# Designing a minibinder against a DUF4142 protein

The target is a DUF4142 domain-containing protein from Bacteroidota.

Target sequence: MKNKLIVPLMSLMLSATVLDAQDRTDPVKEANSANEKKSDQKLVNEDDAQFLVKSADARMMDSREGKLALERGTTAAIRNYGSLMVKDQAMLLGKIKQLATNRKISLPADISNDKKEGHDELREKTGEDFDKKFIKMMIIDHERDVKLFKKAVESDDKDISNFAKKYQPMIQSHLDKINAIKG

Starting minibinder: MLTEEIRKEGAKKIRALIDEFKEEYKGLDEELMEILDEVEELVDEYKDDENFLDDFWDAVLEFMGPDKSPHFDFQIKLHDIKEEMLKANE

Modelled complex:
């Protein structure tokens, strides 16, 4: 008799659900943990690291979802916004990577788990349902970005504050455009 | 500035959303339960704030970020309630 078959079904179902959520290392949590250790050693500034990590996560999401919108957007407005995201977010991510490298700040290798879940749901949608979810995802992400960049303008690190000052208007323009598309 | 009536109705809808997610994920996602408890505390903290939308939403965005929220759908539905409150105030 196989004693392993006696494992309760509830335990297996809970383990599978919990393992899916807990087995997926969150790339942002991983980067934050690495930078916290460096900050404890006074090797990096914690607030600057938080800005660069959160901004990299957002740039990767916006570029990825932008590519999907370019392929699946039902209107020219949505597809053009997708193209804009691919272009602008890739440029911003490149600058964020340079700022992080110069400061030995760890960046996430991939988007956060909540953004992966949002991406997976978006990828299953077509037509008007795709457009509606894409718009909402872009609005929430860019609302967070506007706040994030506004805070980074106050950094004591001149390169980070200058980066935030230079590109905050672009982030605001992205938000204004997607709000206009929403109607 | 929101009227007291709009703030009360918005808070009621946010609490209903929290209860919906708590029931759906009860026993499945302990981190989500903690997050939802904190969002409910923010509702209580800001319910009498004339700037409820700005202050509550800013607090949620700061708290429920990429490293604390597994559910983008909750963020979307919460944002939908914010939009409804803005429209009602017009």
């Amino acid at each position: 008799m196989k004693n392993k078959l006696i494992v309760p079904l509830m335990s297996l179902m809970l383990s599978a659900t919990v393992l899916d959520a807990q087995d997926r290392t969150d790339p942002v949590k991983e980067a934050n943990s690495a930078n916290e250790k460096k900050s404890d050693q006074k090797l990096v500034n914690e607030d600057d690291a938080q800005f660069l990590v959160k901004s990299a996560d957002a740039r990767m999401m916006d570029s990825r979802e932008g590519k999907l919108a370019l392929e699946r957007g039902t209107t020219a407005a949505i597809r053009n916004y997708g193209s804009l995201m691919v272009k602008d977010q890739a440029m911003l991510l490149g600058k964020i990577k340079q700022l992080a490298t110069n400061r030995k700040i760890s960046l996430p290798a991939d988007i956060s788990n909540d953004k992966k879940e949002g991406h997976d749901e978006l990828r299953e949608k077509t037509g008007e349902d795709f457009d509606k979810k894409f718009i909402k995802m872009m609005i929430i992400d860019h609302e967070r970005d506007v706040k994030l960049f506004k805070k980074a303008v106050e950094s004591d690190d001149k390169d980070i504050s200058n980066f935030a000052k230079k590109y905050q208007p672009m982030i605001q323009s992205h938000l204004d455009k997607i709000n206009a598309i929403k109607g | 500035m929101l009227t007291e009536e709009i703030r009360k109705e918005g808070a009621k809808k946010i609490r209903a959303l929290i209860d919906e997610f708590k029931e759906e994920y009860k026993g499945l996602d302990e981190e989500l339960m903690e997050i939802l408890d904190e969002v409910e505390e923010l509702v209580d903290e800001y319910k009498d704030d004339e700037n409820f939308l700005d202050d509550f939403w800013d607090a949620v965005l700061e708290f429920m970020g990429p490293d604390k929220s597994p559910h983008f759908d909750f963020q979307i539905k919460l944002h939908d309630i914010k939009e409804e409150m803005l429209k009602a105030n017009e």

All structures and binding outcomes here are computed predictions, not measurements.

## 1. What does arginine in place of the binder's Pro66 do?

The design ranks lower than the starting one. Pro66, in a loop, rests against the target's Val28, whereas arginine only grazes the target's Lys54. The binder's Asp58, Phe72 and Ile76 also lose packing contacts. A long, positive side chain may be unwelcome beside a lysine, and proline stays.

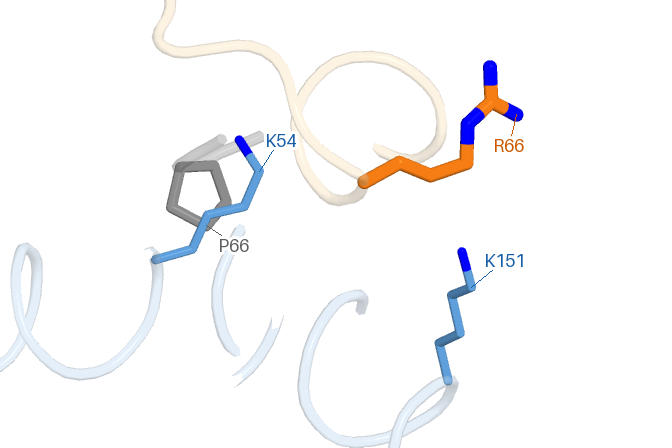
Arginine in place of Pro66 near the target's Lys54 and Lys151, with the old side chain gray, the new one orange and target residues blue. Only one of the repeated predictions is pictured each time, with dashes for its possible hydrogen bonds; only those that persist from model to model count as bonds in the text.

## 2. How does alanine in place of Pro70 fare?

The mutation is predicted to be neutral and is not kept. Either side chain at this binder loop position merely brushes the target's Asp114, so there seems to be little to gain or lose.

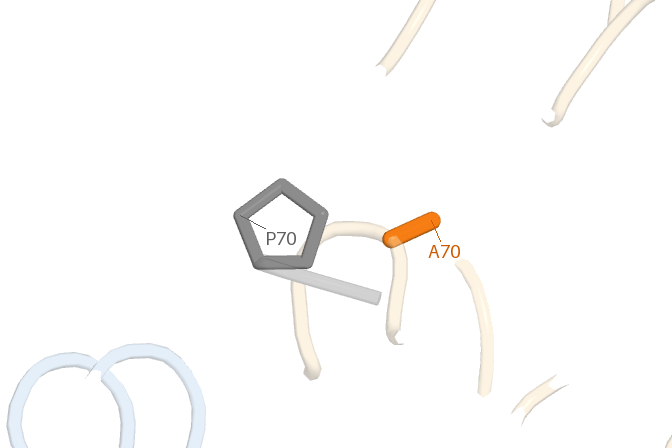
Alanine in place of Pro70, with no target residue close enough to draw.

## 3. What happens with tyrosine in place of Asp73?

The calculation disfavors it. Asp73, on the binder's fourth helix, forms a salt bridge with the target's Lys133 but also lies near the like-charged Glu121. Tyrosine removes the charge behind both interactions and adds bulk. Its placement cannot be predicted reliably, so the cause of the drop is uncertain. Aspartate remains.

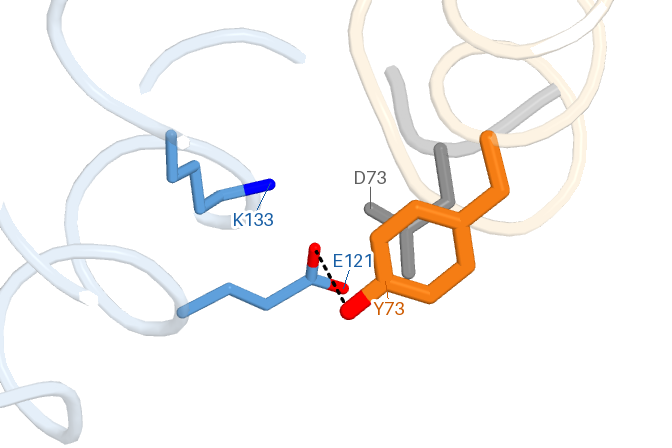
Tyrosine in place of Asp73, with the target's Glu121 and Lys133.

## 4. What comes of isoleucine in place of Met64 together with arginine in place of Lys68?

The pair ranks higher and becomes the best design so far. Both positions lie in the binder's loop. Lys68 has no lasting contact, but arginine lies against the target's Glu117 and forms salt bridges with it and Asp114, a good chemical match for this acidic patch. Met64's backbone hydrogen bond to the target's Arg144 is not seen with isoleucine in this prediction.

The binder also repositions. Its Asp67 gains a salt bridge to Lys115, its Pro66 moves from Val28 to Asp114, its Glu31 parts from Lys29, and its Asp73 moves away from Glu121. With both mutations made at once, neither can take the credit alone.

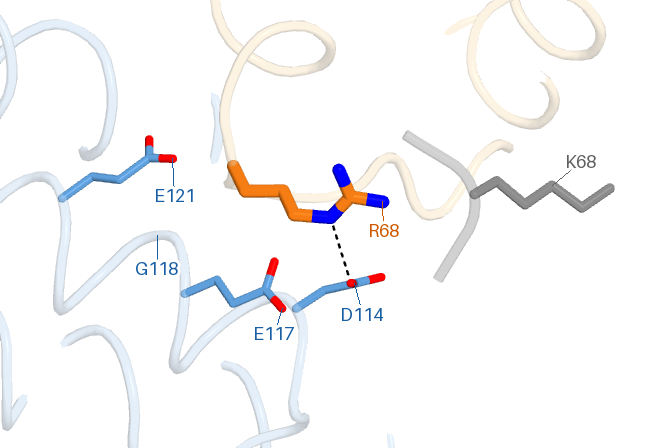
Arginine in place of Lys68, with the target's Asp114, Glu117, Gly118 and Glu121.

## 5. How does asparagine in place of His79 rank?

It ranks far lower than the best design so far and is dropped. His79, on the binder's fourth helix, makes a hydrogen bond to the target's Glu143. Asparagine can form such bonds too, but it is smaller and has no ring, so it may leave this site underfilled. That is tentative, since the calculation finds no dependable binding arrangement.

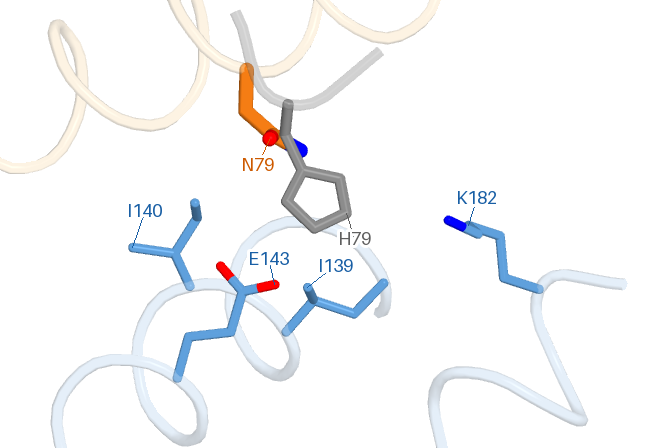
Asparagine in place of His79, with the target's Ile139, Ile140, Glu143 and Lys182.

## 6. What is the effect of lysine in place of Ser69?

The predicted effect is deleterious, so serine stays in the binder's loop. Ser69 makes hydrogen bonds to the target's Glu121 through both backbone and side chain. Lysine keeps the backbone bond and lies against the glutamate, but forms no salt bridge. The lost side-chain bond may explain the drop: an opposite charge nearby does not guarantee a pairing.

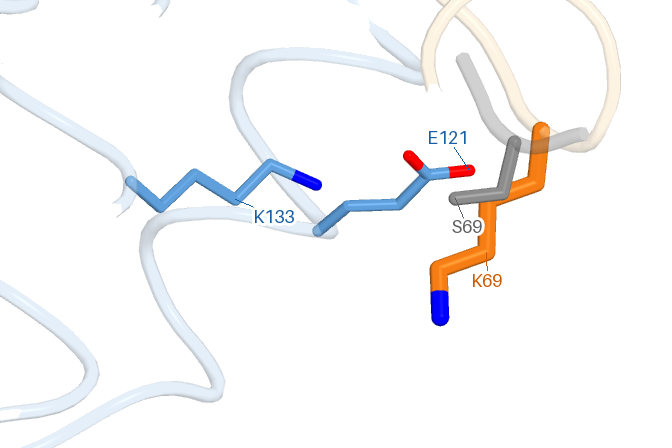
Lysine in place of Ser69, with the target's Glu121 and Lys133.

## 7. What about tryptophan in place of His79?

This mutation is favored by the calculation and carried forward. The hydrogen bond to the target's Glu143 goes, and the broad indole ring settles against the target's Ile139, Ile140, Lys136 and Lys182. Isoleucines and the hydrocarbon stems of lysines together offer a nonpolar surface. Covering it seems to be worth more than the bond, which also fits the poor showing of the small, polar asparagine.

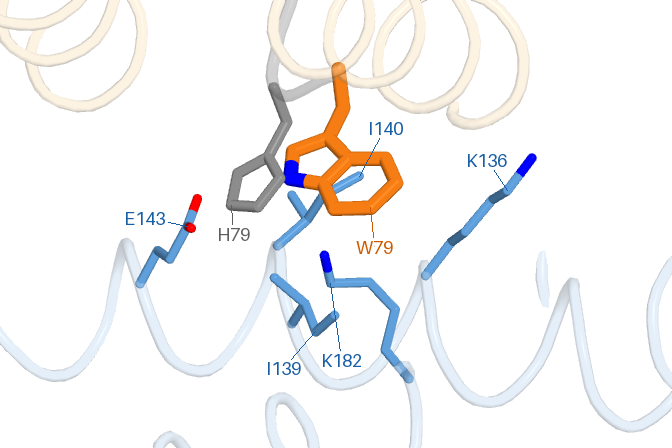
Tryptophan in place of His79, with the target's Lys136, Ile139, Ile140, Glu143 and Lys182.

## 8. Does tyrosine in place of Phe72 make a difference?

The design ranks about level with the best so far, and phenylalanine is retained. Phe72, on the binder's fourth helix, leans on the target's Met137. Tyrosine keeps that contact, adds Met61 and Gly118, and makes a hydrogen bond to Asp141, while the binder's Ile76 also reaches Met137. The extra contacts bring no predicted gain, perhaps because the cost of taking a hydroxyl out of water offsets them.

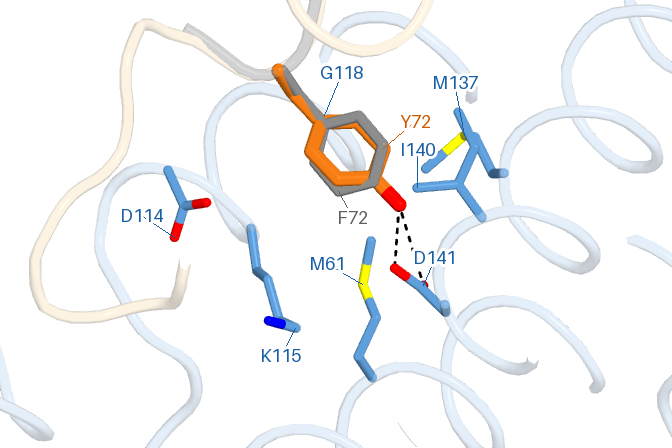
Tyrosine in place of Phe72, with target residues including Met61, Gly118, Met137 and Asp141.

## 9. Where does histidine in place of Leu61 leave the design?

It ranks lower and is set aside. Leu61, on the binder's third helix, nestles among the target's Glu143, Arg144 and Lys147, and histidine keeps only the Lys147 contact. Although these neighbors are charged, their side chains have nonpolar stretches that leucine probably fits better than a flat, polar ring does.

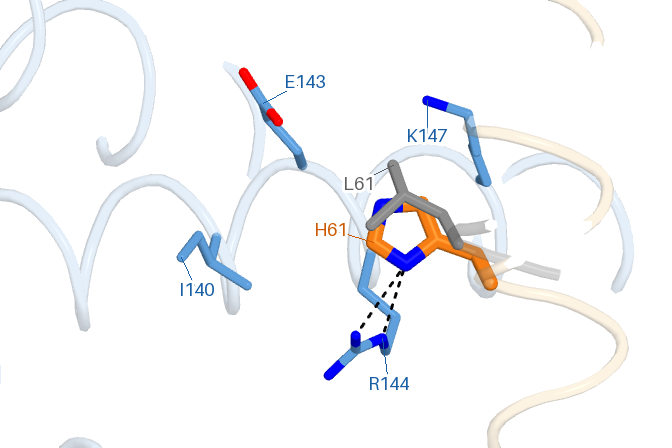
Histidine in place of Leu61, with the target's Ile140, Glu143, Arg144 and Lys147.

## 10. What follows from tryptophan in place of Ile64?

The calculation strongly disfavors this design, and isoleucine stays. In this comparison, the binder's Ile64 does make a backbone hydrogen bond to the target's Arg144. Tryptophan loses it and only skims Arg144 and Lys54. The binder sits differently, its Glu62 forming a salt bridge with Lys151 and its Asp67 meeting Lys29. The large ring may disturb the loop without finding a surface to cover.

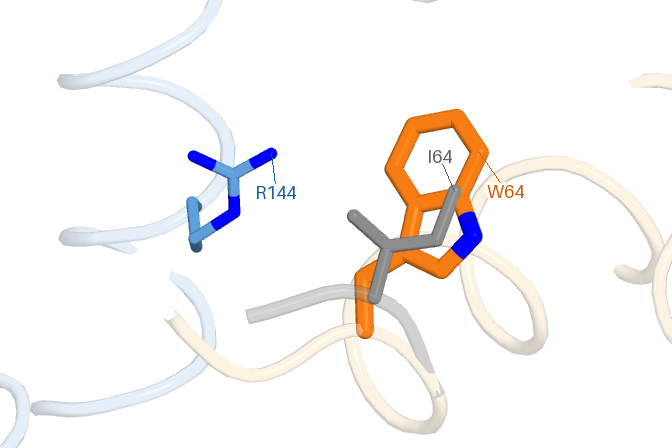
Tryptophan in place of Ile64, with the target's Arg144.

## 11. What if tryptophan in place of Ile64 is combined with tyrosine in place of Trp79?

The combination is predicted to be deleterious, and neither mutation is kept. The binder's Trp64 again lacks the backbone bond to the target's Arg144. Tyr79 preserves the packing against the target's Lys136, Ile139 and Ile140, and meets Lys182 through a hydrogen bond instead. The drop is smaller than with Trp64 alone, so tyrosine need not be at fault, though it is not tested by itself.

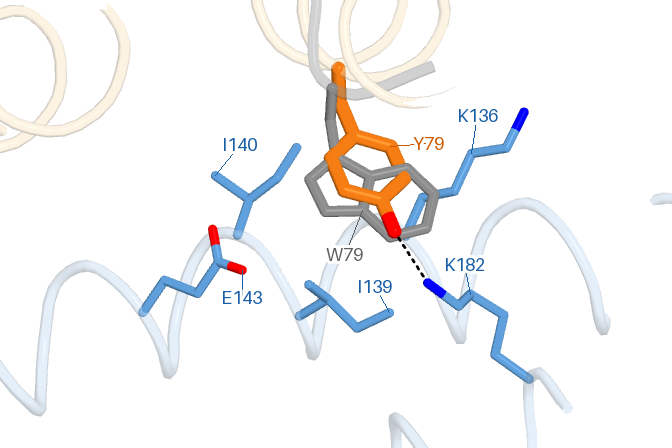
Tyrosine in place of Trp79, with the target's Lys136, Ile139, Ile140, Glu143 and Lys182.

## 12. How does serine in place of Pro66 compare?

Serine ranks higher, giving a new best design so far. Here the binder's Pro66 touches the target's Val28, Lys54 and Asp57, while serine has only a glancing contact with Lys54. The binder's Asp67 gains packing against the target's Asn32. These contacts hardly explain the improvement. Serine may let the loop relax without the bulk and charge that arginine brings.

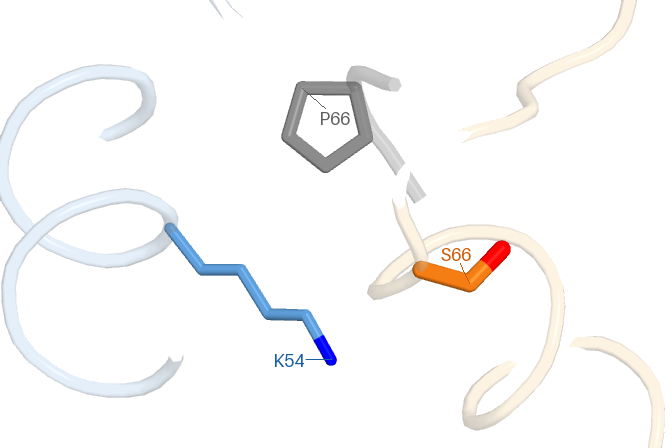
Serine in place of Pro66, with the target's Lys54.

## 13. What does isoleucine in place of Phe72 change?

The design ranks far lower, so phenylalanine remains. The binder's ring now lies among the target's Met61, Asp114, Lys115, Met137 and Ile140, but isoleucine reaches only Gly118 and Met137. The binder's Gln75 loses its hydrogen bond to Asp114 and its Asp67 leaves Asn32, although its Ser66 gains Val28 and its Asp73 pairs with Lys133. Since tyrosine is tolerated, the site seems to need the size and shape of an aromatic ring.

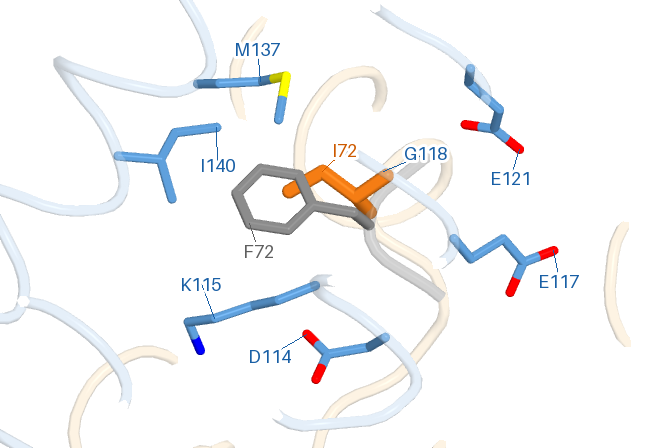
Isoleucine in place of Phe72, with target residues including Asp114, Lys115, Gly118, Met137 and Ile140.

## 14. Does alanine in place of Gly10 matter?

It is predicted to be beneficial and is adopted. Neither residue, in the binder's first helix, holds a contact with the target, and the binder's Asp58 even loses its packing and salt bridge with the target's Lys147. The contacts therefore do not account for the gain. Alanine favors helices more than glycine does and may steady the fold.

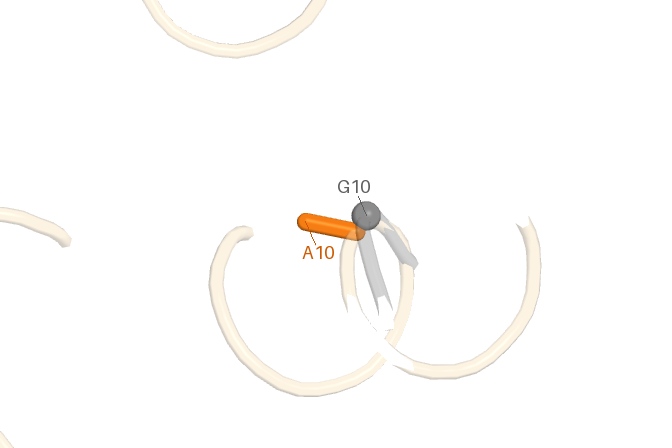
Alanine in place of Gly10, with no target residue near enough to show.

## 15. What results from serine in place of Asp58 along with phenylalanine in place of Leu61?

The pair is strongly disfavored by the calculation and is discarded. On the binder's third helix, Ser58 gains packing and a hydrogen bond with the target's Lys147, which Asp58 scarcely reaches. Phe61 keeps Arg144 but loses leucine's contacts with Glu143 and Lys147, and the binder's Glu83 comes near the like-charged Glu143. The lost packing echoes histidine at position 61, but the two mutations' effects cannot be separated.

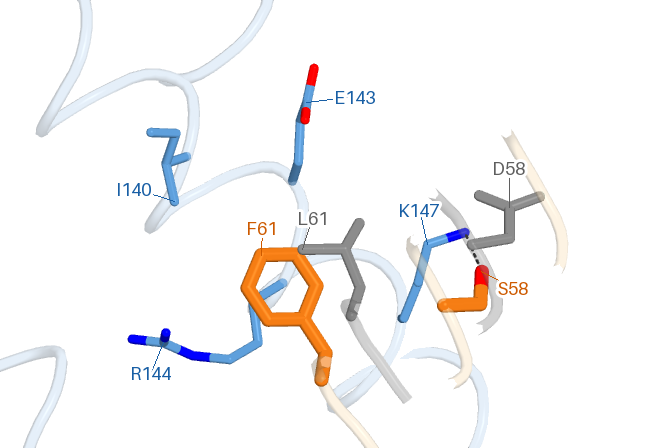
Serine in place of Asp58 and phenylalanine in place of Leu61, with the target's Ile140, Glu143, Arg144 and Lys147.

## What does this target want from a binder?

The best overall is design 14, which carries Ala10, Ile64, Ser66, Arg68 and Trp79. It ranks far higher than the start, and its interface is predicted with confidence.

Final minibinder: MLTEEIRKEAAKKIRALIDEFKEEYKGLDEELMEILDEVEELVDEYKDDENFLDDFWDAVLEFIGSDRSPHFDFQIKLWDIKEEMLKANE

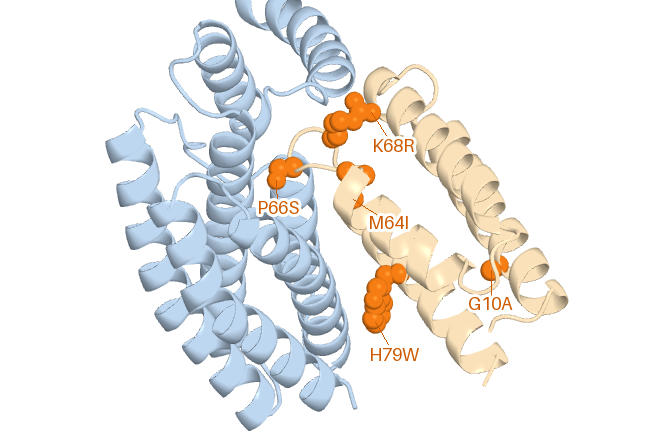
The final complex, with the target pale blue, the binder pale orange and side chains that differ from the start as orange spheres.

The predictions favor a nonpolar center around the target's Ile140, which the binder's Trp57, Phe72, Ile76 and Trp79 all touch. Position 72 suits phenylalanine or tyrosine, position 79 a large aromatic ring, and position 61 a leucine set against the target's Glu143, Arg144 and Lys147.

Polar contacts surround this center in the final model. The binder's Glu31 and Asp80 form salt bridges with the target's Lys29 and Lys136. Hydrogen bonds join the binder's Trp57 to Glu143, Ser66 to Asp57, Asp67 to Asn32, and Gln75 to Asp114 and Arg144. Of these binder positions, only 66 is varied, so the others' importance is untested.

In the binder's loop, the predictions favor small serines at 66 and 69, and Ile64 together with Arg68, though Arg68's salt bridges do not persist in the final model. Away from the interface, they favor alanine over glycine at 10. They argue against tryptophan at 64, long positive side chains at 66 or 69, histidine at 61, Ser58 paired with Phe61, isoleucine at 72, tyrosine at 73 and asparagine at 79.